Reading a nanobody interface on an ASPIC/UnbV domain

An asparagine sits on a strand of our target, an ASPIC/UnbV domain-containing protein from Coriobacteriia, offering an amide that can both donate and accept hydrogen bonds. The binder facing it is a 116-residue nanobody.

Target sequence: MTKDGERRGVHKMYVNVVLHVNDEGRIDPLAVIWPDGRTFRIDEVLYRGEPGQLQKGAKTSRFRIRFGRKETNLYLERRQGSPALGTPDVDRWWVNAIDNTPTKPSC

Starting nanobody: QLQLVESGGGLVQAGGSMRLSCAASGSISTDTMGWHRQAPGKQRELVAYIFGDLTFYDDSVKGRFTISRDNTKNTVYLQMNSLKVEDTAVYYCARFITSSDFKSYWGQGTQVTVSS

Co-folded model of the target and the binder:
């Protein structure tokens, strides 16, 4: 089939993120660090969504980001800890990654 | 544990130049390092950061300020040219947090005063 008709899967890929904390304590993403060490500067955060409904113990927020001329989604997964168990809140960031293009997130 | 010490601030006339230094007590080669500034009565603002070969500058300083790093000296620099009175502030060096390392480190700050 043509290359234009080929569909490829995506997968959740957890990434490291350089963060900035403003004077009000809000955490803004500044750069995405891929698992292989490559880094992409976030040129603009176009949209910051509110946390979604609790699913599987976590709430997820969607950020629409631009790097260069491309846009994609960056997700913040916040898993609430348990004071009774002494476990802290855990934040993890992820992108949809194309299975044969591991360096760039899909739209 | 990581200590950051700024130096190089002082008084300078508008249009002048100044270089700030930030000496780290340990390796910063894999860190994002940067500068913030705070003028009296104002919120602290991000000025510039460097991570590997990537740099960022706030629009208010772009083209006038240059951030650089010497990993062999564990030192970050901020070269400030064409200084304006509105650049007057305390400048802070910081190691930025990441989602995998949520511990921030800040210097005590160095005063930059730009006179007209």
């Amino acid at each position: 089939m043509t290359k234009d008709g080929e569909r490829r899967g995506v997968h959740k890929m957890y990434v490291n993120v350089v963060l900035h904390v403003n004077d009000e304590g809000r955490i803004d993403p500044l750069a995405v660090i891929w698992p292989d060490g490559r880094t992409f500067r976030i040129d603009e955060v176009l949209y910051r969504g509110e946390p979604g409904q609790l699913q599987k113990g976590a709430k997820t927020s969607r950020f629409r980001i631009r790097f260069g001329r491309k846009e994609t989604n960056l997700y913040l997964e916040r898993r609430q800890g348990s004071p009774a168990l002494g476990t802290p809140d855990v934040d993890r960031w992820w992108v949809n990654a194309i299975d044969n293009t591991p360096t760039k997130p899909s739209c | 544990q990581l200590q950051l010490v700024e130096s190089g601030g002082g008084l300078v006339q508008a249009g002048g130049s100044m270089r700030l230094s930030c000496a780290a007590s340990g390796s910063i080669s894999t860190d994002t390092m940067g500068w913030h500034r705070q003028a009296p009565g104002k919120q602290r603002e991000l000025v510039a950061y460097i991570f590997g070969d990537l740099t960022f500058y706030d629009d208010s300083v772009k083209g006038r300020f240059t951030i650089s790093r010497d990993n062999t000296k564990n030192t970050v620099y901020l070269q400030m040219n064409s200084l304006k009175v509105e650049d007057t502030a305390v400048y802070y060096c910081a190691r930025f947090i990441t989602s995998s390392d949520f511990k921030s480190y800040w210097g005590q700050g160095t005063q930059v005063t730009v006179s007209s």

Numbering is sequential along each chain, with no antibody scheme. The asparagine is the target's Asn16, and the binder's CDR3 loop runs beside it as far as Leu19. CDR1 touches the target's Val18, while CDR2 meets its Leu30, Ile33, Thr39 and Arg41. All structures and binding changes here are computed, not measured in the lab.

The first design makes Y49L in CDR2, where Tyr49 rests on the target's Leu30 and hydrogen bonds to its backbone. Applied to this binder, the edit is predicted to be highly detrimental. No reliable complex emerges, but leucine lacks tyrosine's hydroxyl and reach, which may explain the loss.

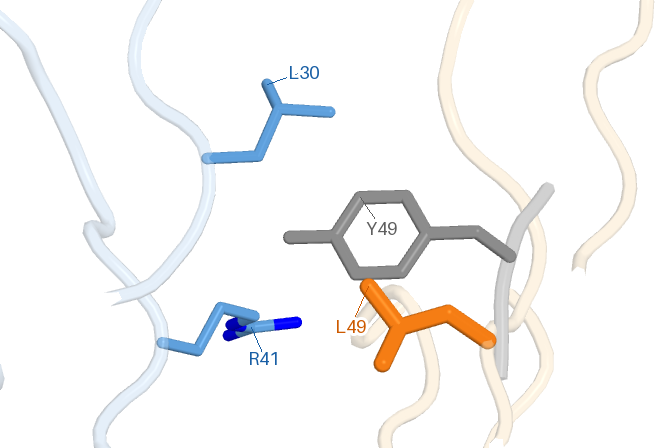
Y49L, with the old side chain in gray, the new one in orange, and target residues Leu30 and Arg41 in blue. The close-ups each come from a single predicted structure, whose polar contacts are dashed; a bond that most other predictions lack is treated as absent in the text.

T98Y+S100K alters CDR3 of the starting design. Thr98 and Ser100 both hydrogen bond to the target's Asn16, and Thr98 also touches Val18. For predicted binding, the pair is very harmful. The binder cannot be placed with confidence. Larger side chains may crowd Asn16, though neither edit can be blamed alone.

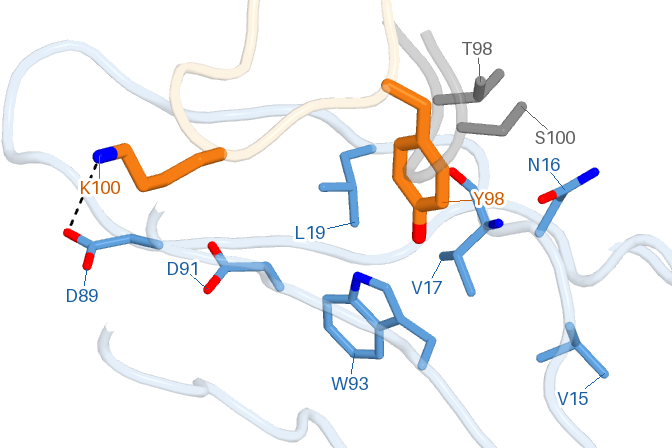
T98Y+S100K near target residues including Asn16, Val17 and Trp93.

T32A trims Thr32 in CDR1, which lies against the target's Val18. With it installed, the nanobody is expected to prove a superior binder, and it becomes the best design so far. Ala32 still touches Val18, and the binder's Leu54 gains contact with the target's Phe40. A small nonpolar group may let the surfaces settle closer.

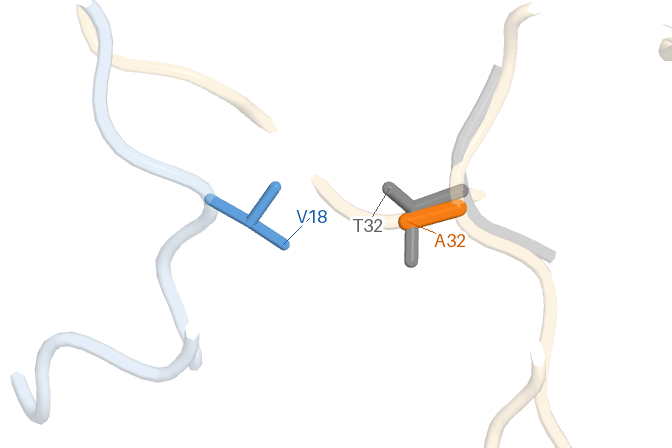
T32A beside the target's Val18.

Phe51 in CDR2 now sits against the target's Val18, Ile33 and Thr39. Consider F51W, which sharply worsens modelled binding. There is no dependable structure to inspect, but the larger indole probably overfills a space that suits a phenyl ring.

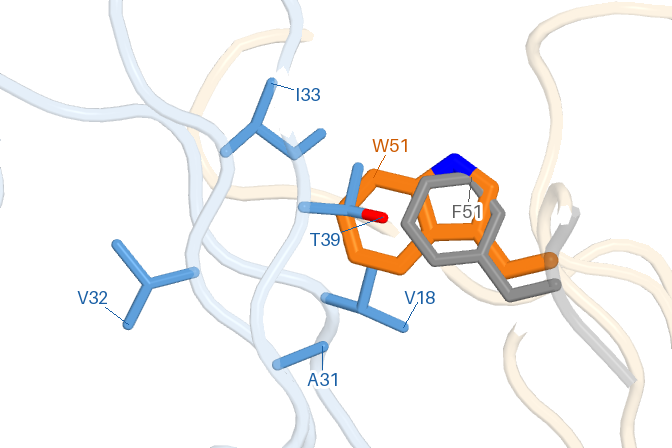
F51W among target residues including Val18, Ile33 and Thr39.

In CDR3, Phe102 leans on the target's Leu19. Swap in F102R and the nanobody ends up a stronger binder in the prediction, so this edit joins T32A. Arg102 forms a salt bridge with the target's Asp91. Pairing with that charge appears to be worth more than the old hydrophobic contact.

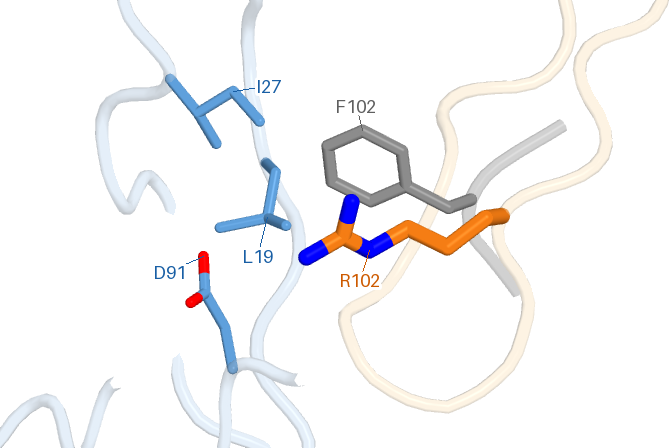
F102R with the target's Leu19, Ile27 and Asp91.

S99T adds a methyl group to Ser99, which hydrogen bonds to the target's Asn16 and Val17 through both backbone and side chain. The edit is predicted to be detrimental. Thr99 packs against the target's Asn16 and Trp93, but its side chain no longer bonds to Asn16, and neighboring Thr98 loses its bond there too. New framework contacts with the target's His20 and Glu24 apparently fail to compensate.

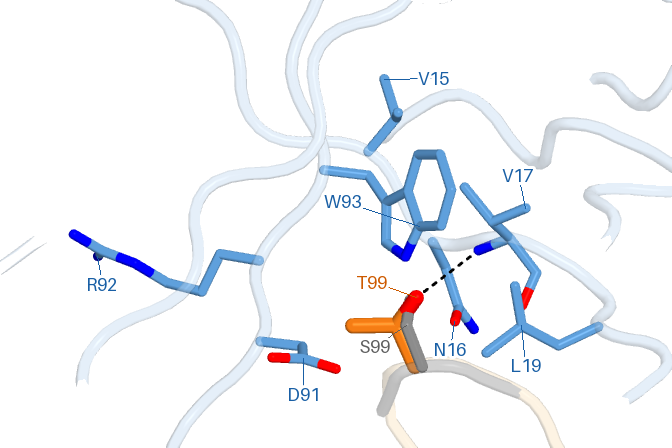
S99T near target residues including Asn16, Val17 and Trp93.

L54I+F96L changes two loops at once. Leu54 in CDR2 lies along the target's Thr39, Phe40 and Arg41, while Phe96 in CDR3 touches Val18 and Leu30. For computed binding, the pair is beneficial, and both edits are carried forward. Ile54 keeps the same partners, and Leu96 keeps only Val18. These contacts do not explain the gain or show which edit supplies it.

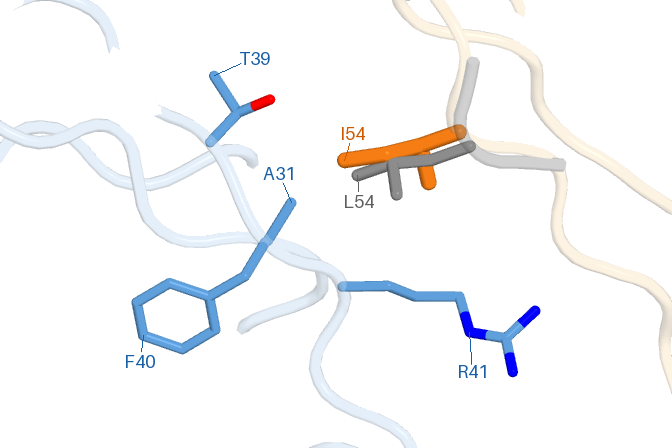
L54I with the target's Ala31, Thr39, Phe40 and Arg41.

I97G removes the side chain of Ile97, a CDR3 residue that packs against the target's Leu19 and pairs with it backbone to backbone. With glycine installed, the binder is expected to prove inferior. The backbone bond survives but the packing goes, suggesting that the side chain matters. Glycine may also loosen the loop.

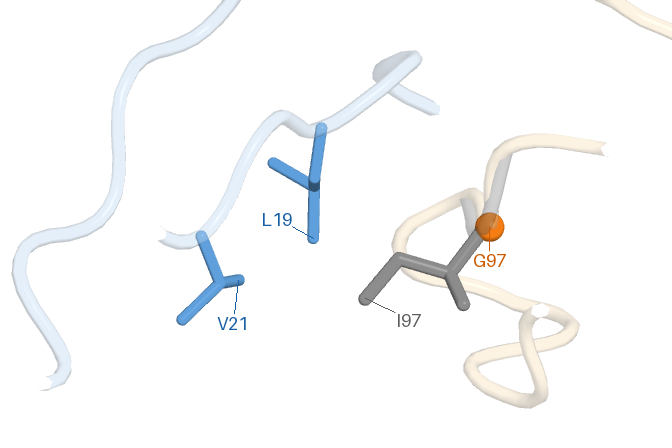
I97G beside the target's Leu19 and Val21.

Back in CDR2, Ile54 covers the target's Thr39, Phe40 and Arg41. Consider I54Y, which leaves predicted binding about where it is. Tyr54 retains those contacts and hydrogen bonds to the Thr39 backbone, while the binder's Phe51 reaches the target's Ala31. There seems to be room for a ring but little reward, and Ile54 stays.

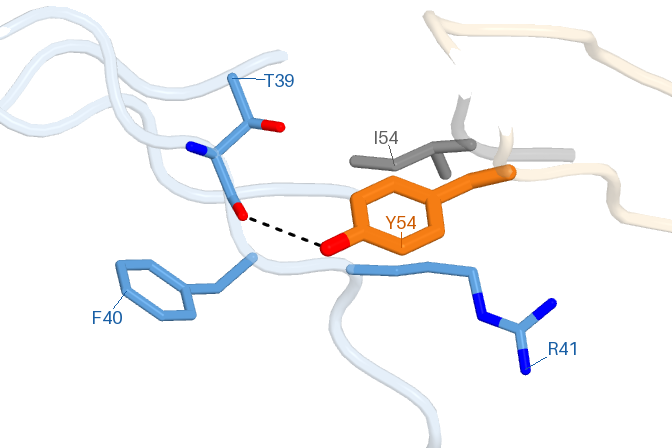
I54Y along the target's Thr39, Phe40 and Arg41.

Leu96 touches the target's Val18, and Ile97 holds its Leu19. Swap in L96F+I97W and the nanobody ends up a far weaker binder in the model, with no trustworthy placement. Earlier designs accommodate Phe96, so the trouble probably comes from the tryptophan or from having bulky rings in succession.

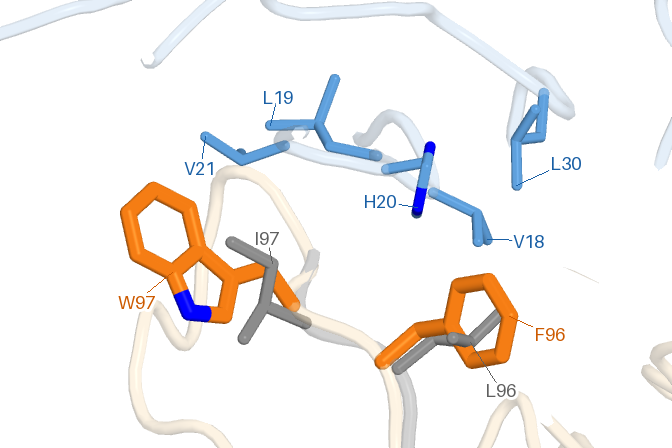
L96F+I97W near target residues including Val18, Leu19 and Leu30.

Y49L comes up again, now on the best design so far, where Tyr49 still packs against and hydrogen bonds to the target's Leu30. Applied here, it is predicted to be detrimental. Leu49 only grazes the target's Val18 and Leu30, and the hydrogen bond is gone. The penalty is milder than before, but both results suggest that leucine falls short of the surface.

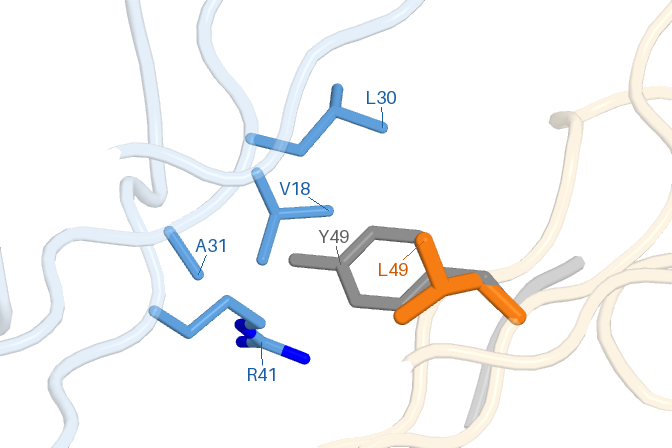
Y49L with the target's Val18, Leu30, Ala31 and Arg41.

A32W+S99I enlarges Ala32, which touches the target's Val18, and Ser99, which bonds to its Asn16 and Val17. For modelled binding, the combination is severely harmful. Trp32 extends to the target's Ala31 and Thr39, and Ile99 to Asp91 and Trp93, but serine's side-chain hydrogen bonds vanish. The binder's Tyr49 also loses its bond to Leu30, and Phe51 leaves Val18 and Ile33. The added bulk seems to displace better contacts, with each edit's share unknown.

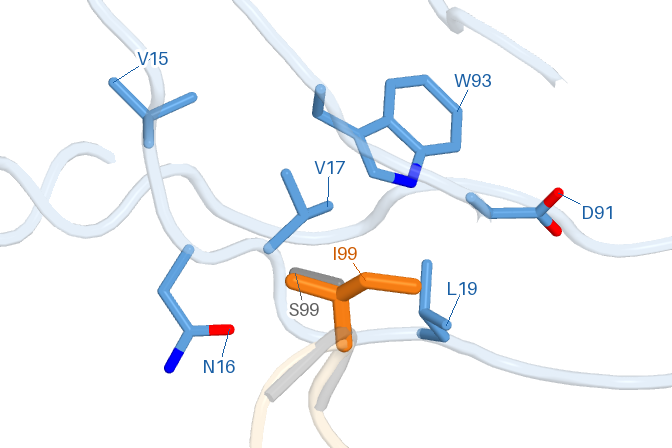
S99I near target residues including Asn16, Asp91 and Trp93.

F56E puts an acid in CDR2 where Phe56 rests on the target's Arg41. With it installed, the binder is expected to prove roughly equivalent, so Phe56 stays. Glu56 keeps the packing and adds a salt bridge to Arg41. The cost of drawing these charges away from water may cancel their attraction.

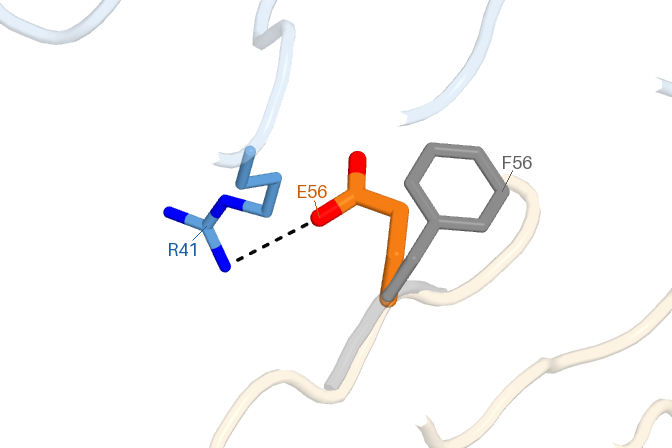
F56E beside the target's Arg41.

Consider Y49R, which replaces the tyrosine that rests on the target's Leu30 and bonds to its backbone. It greatly worsens predicted binding and yields no credible complex. Arginine has length and hydrogen bond donors, but its charge probably sits poorly against this hydrophobic spot.

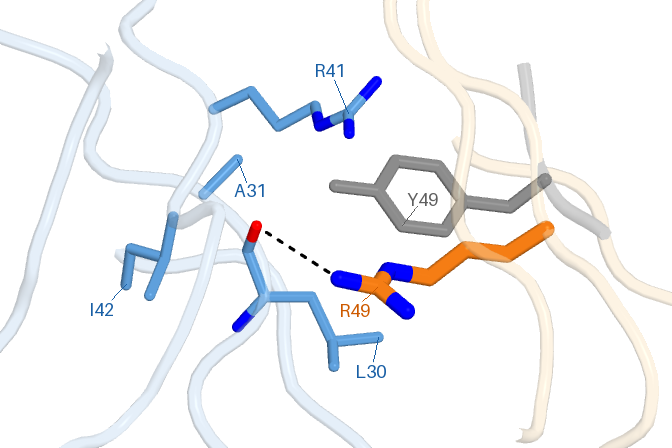
Y49R with the target's Leu30, Ala31, Arg41 and Ile42.

Thr55 in CDR2 hydrogen bonds through its backbone to the target's Arg41. Swap in T55D and the nanobody is predicted to bind much like the best design so far, which keeps its place. Asp55 makes the same bond and no salt bridge, so the side chain seems to matter little.

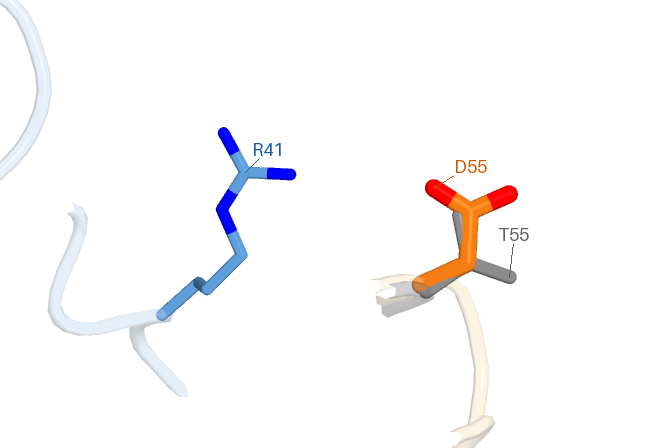
T55D beside the target's Arg41.

F51P replaces the ring that contacts the target's Val18, Ile33 and Thr39. The edit is predicted to be strongly detrimental. Pro51 reaches only Thr39, and the binder's Ile54 comes away from Thr39, Phe40 and Arg41. Its Phe56 picks up Thr39, but its Lys62 lands near the like charge of Arg41. Proline probably distorts CDR2 as well as removing the ring.

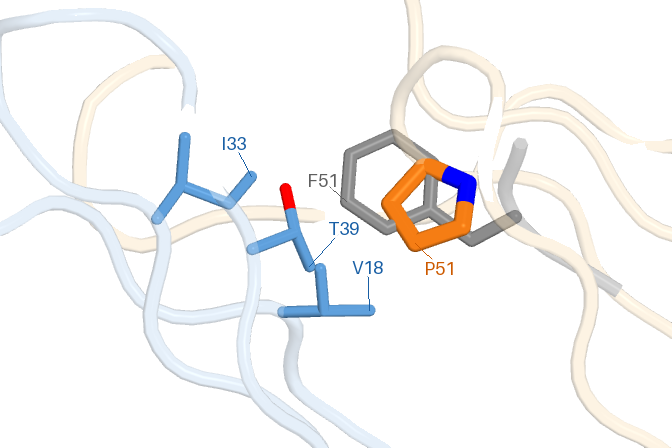
F51P with the target's Val18, Ile33 and Thr39.

F56Y adds a hydroxyl to the ring lying on the target's Arg41. For computed binding, it is essentially inconsequential, and it is not kept. Tyr56 only brushes Arg41, suggesting that close packing here contributes little.

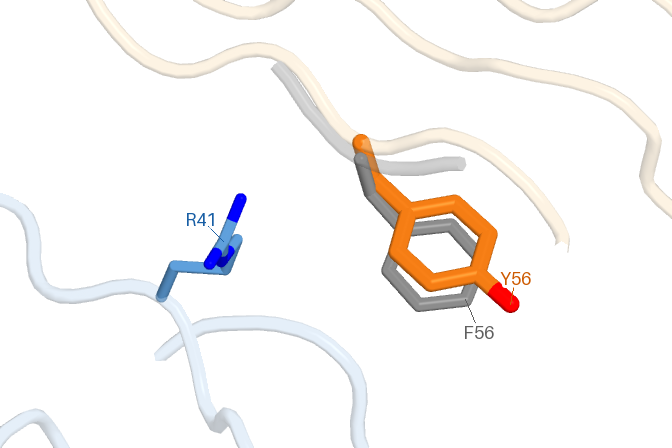
F56Y beside the target's Arg41.

I97W, by itself, replaces the isoleucine that packs and pairs backbones with the target's Leu19. With it installed, the nanobody is expected to prove an inferior binder. Trp97 keeps the backbone bond but shifts its packing to the target's Val21. The binder's Arg102 gains packing against Asp91, while Thr98 loses its bond to Asn16. As with glycine, uncovering Leu19 seems costly, and the steeper fall with L96F+I97W suggests that Phe96 compounds the problem.

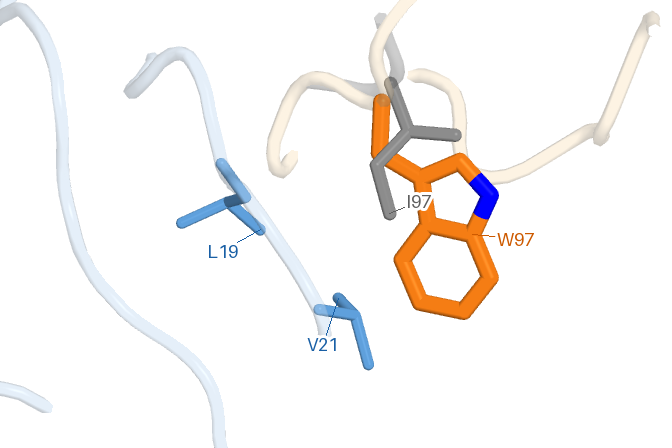
I97W beside the target's Leu19 and Val21.

The best design overall carries T32A+L54I+F96L+F102R. It has a confidently modelled interface and is predicted to bind far better than the start.

Final sequence: QLQLVESGGGLVQAGGSMRLSCAASGSISTDAMGWHRQAPGKQRELVAYIFGDITFYDDSVKGRFTISRDNTKNTVYLQMNSLKVEDTAVYYCARLITSSDRKSYWGQGTQVTVSS

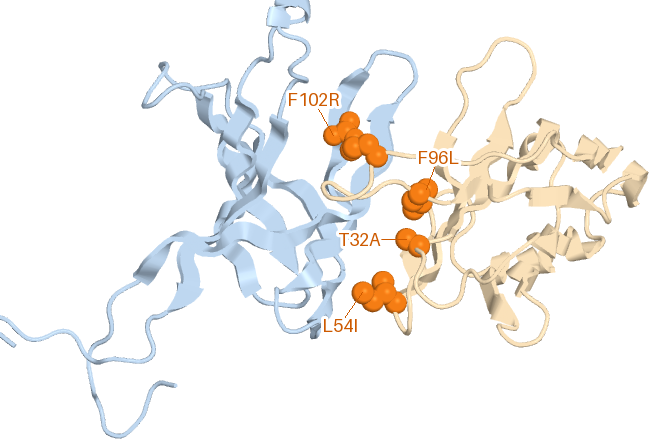
The final complex, with the target in pale blue, the binder in pale orange and side chains that differ from the start as orange spheres.

The predictions favor a binder whose CDR3 follows the target's strand from Asn16 to Leu19. Small polar residues, here Thr98, Ser99 and Ser100, supply hydrogen bonds to Asn16, and even threonine at 99 is a step down. Ile97 covers the target's Leu19 better than glycine or tryptophan, and Arg102 pairs with its Asp91.

On the patch formed by the target's Val18, Leu30, Ile33 and Thr39, the predictions favor a small Ala32 alongside Tyr49 and Phe51. Leu96 and Ile54 are supported as a pair. The binder's positions 54 to 56, near the target's Arg41, are more forgiving, though an extra hydrogen bond or salt bridge there brings no clear gain.

The changes to avoid, by these predictions, are bulk around the target's Asn16, leucine or arginine at binder position 49, and tryptophan or proline at 51. This target appears to reward side chains that fit while preserving their neighbors' contacts.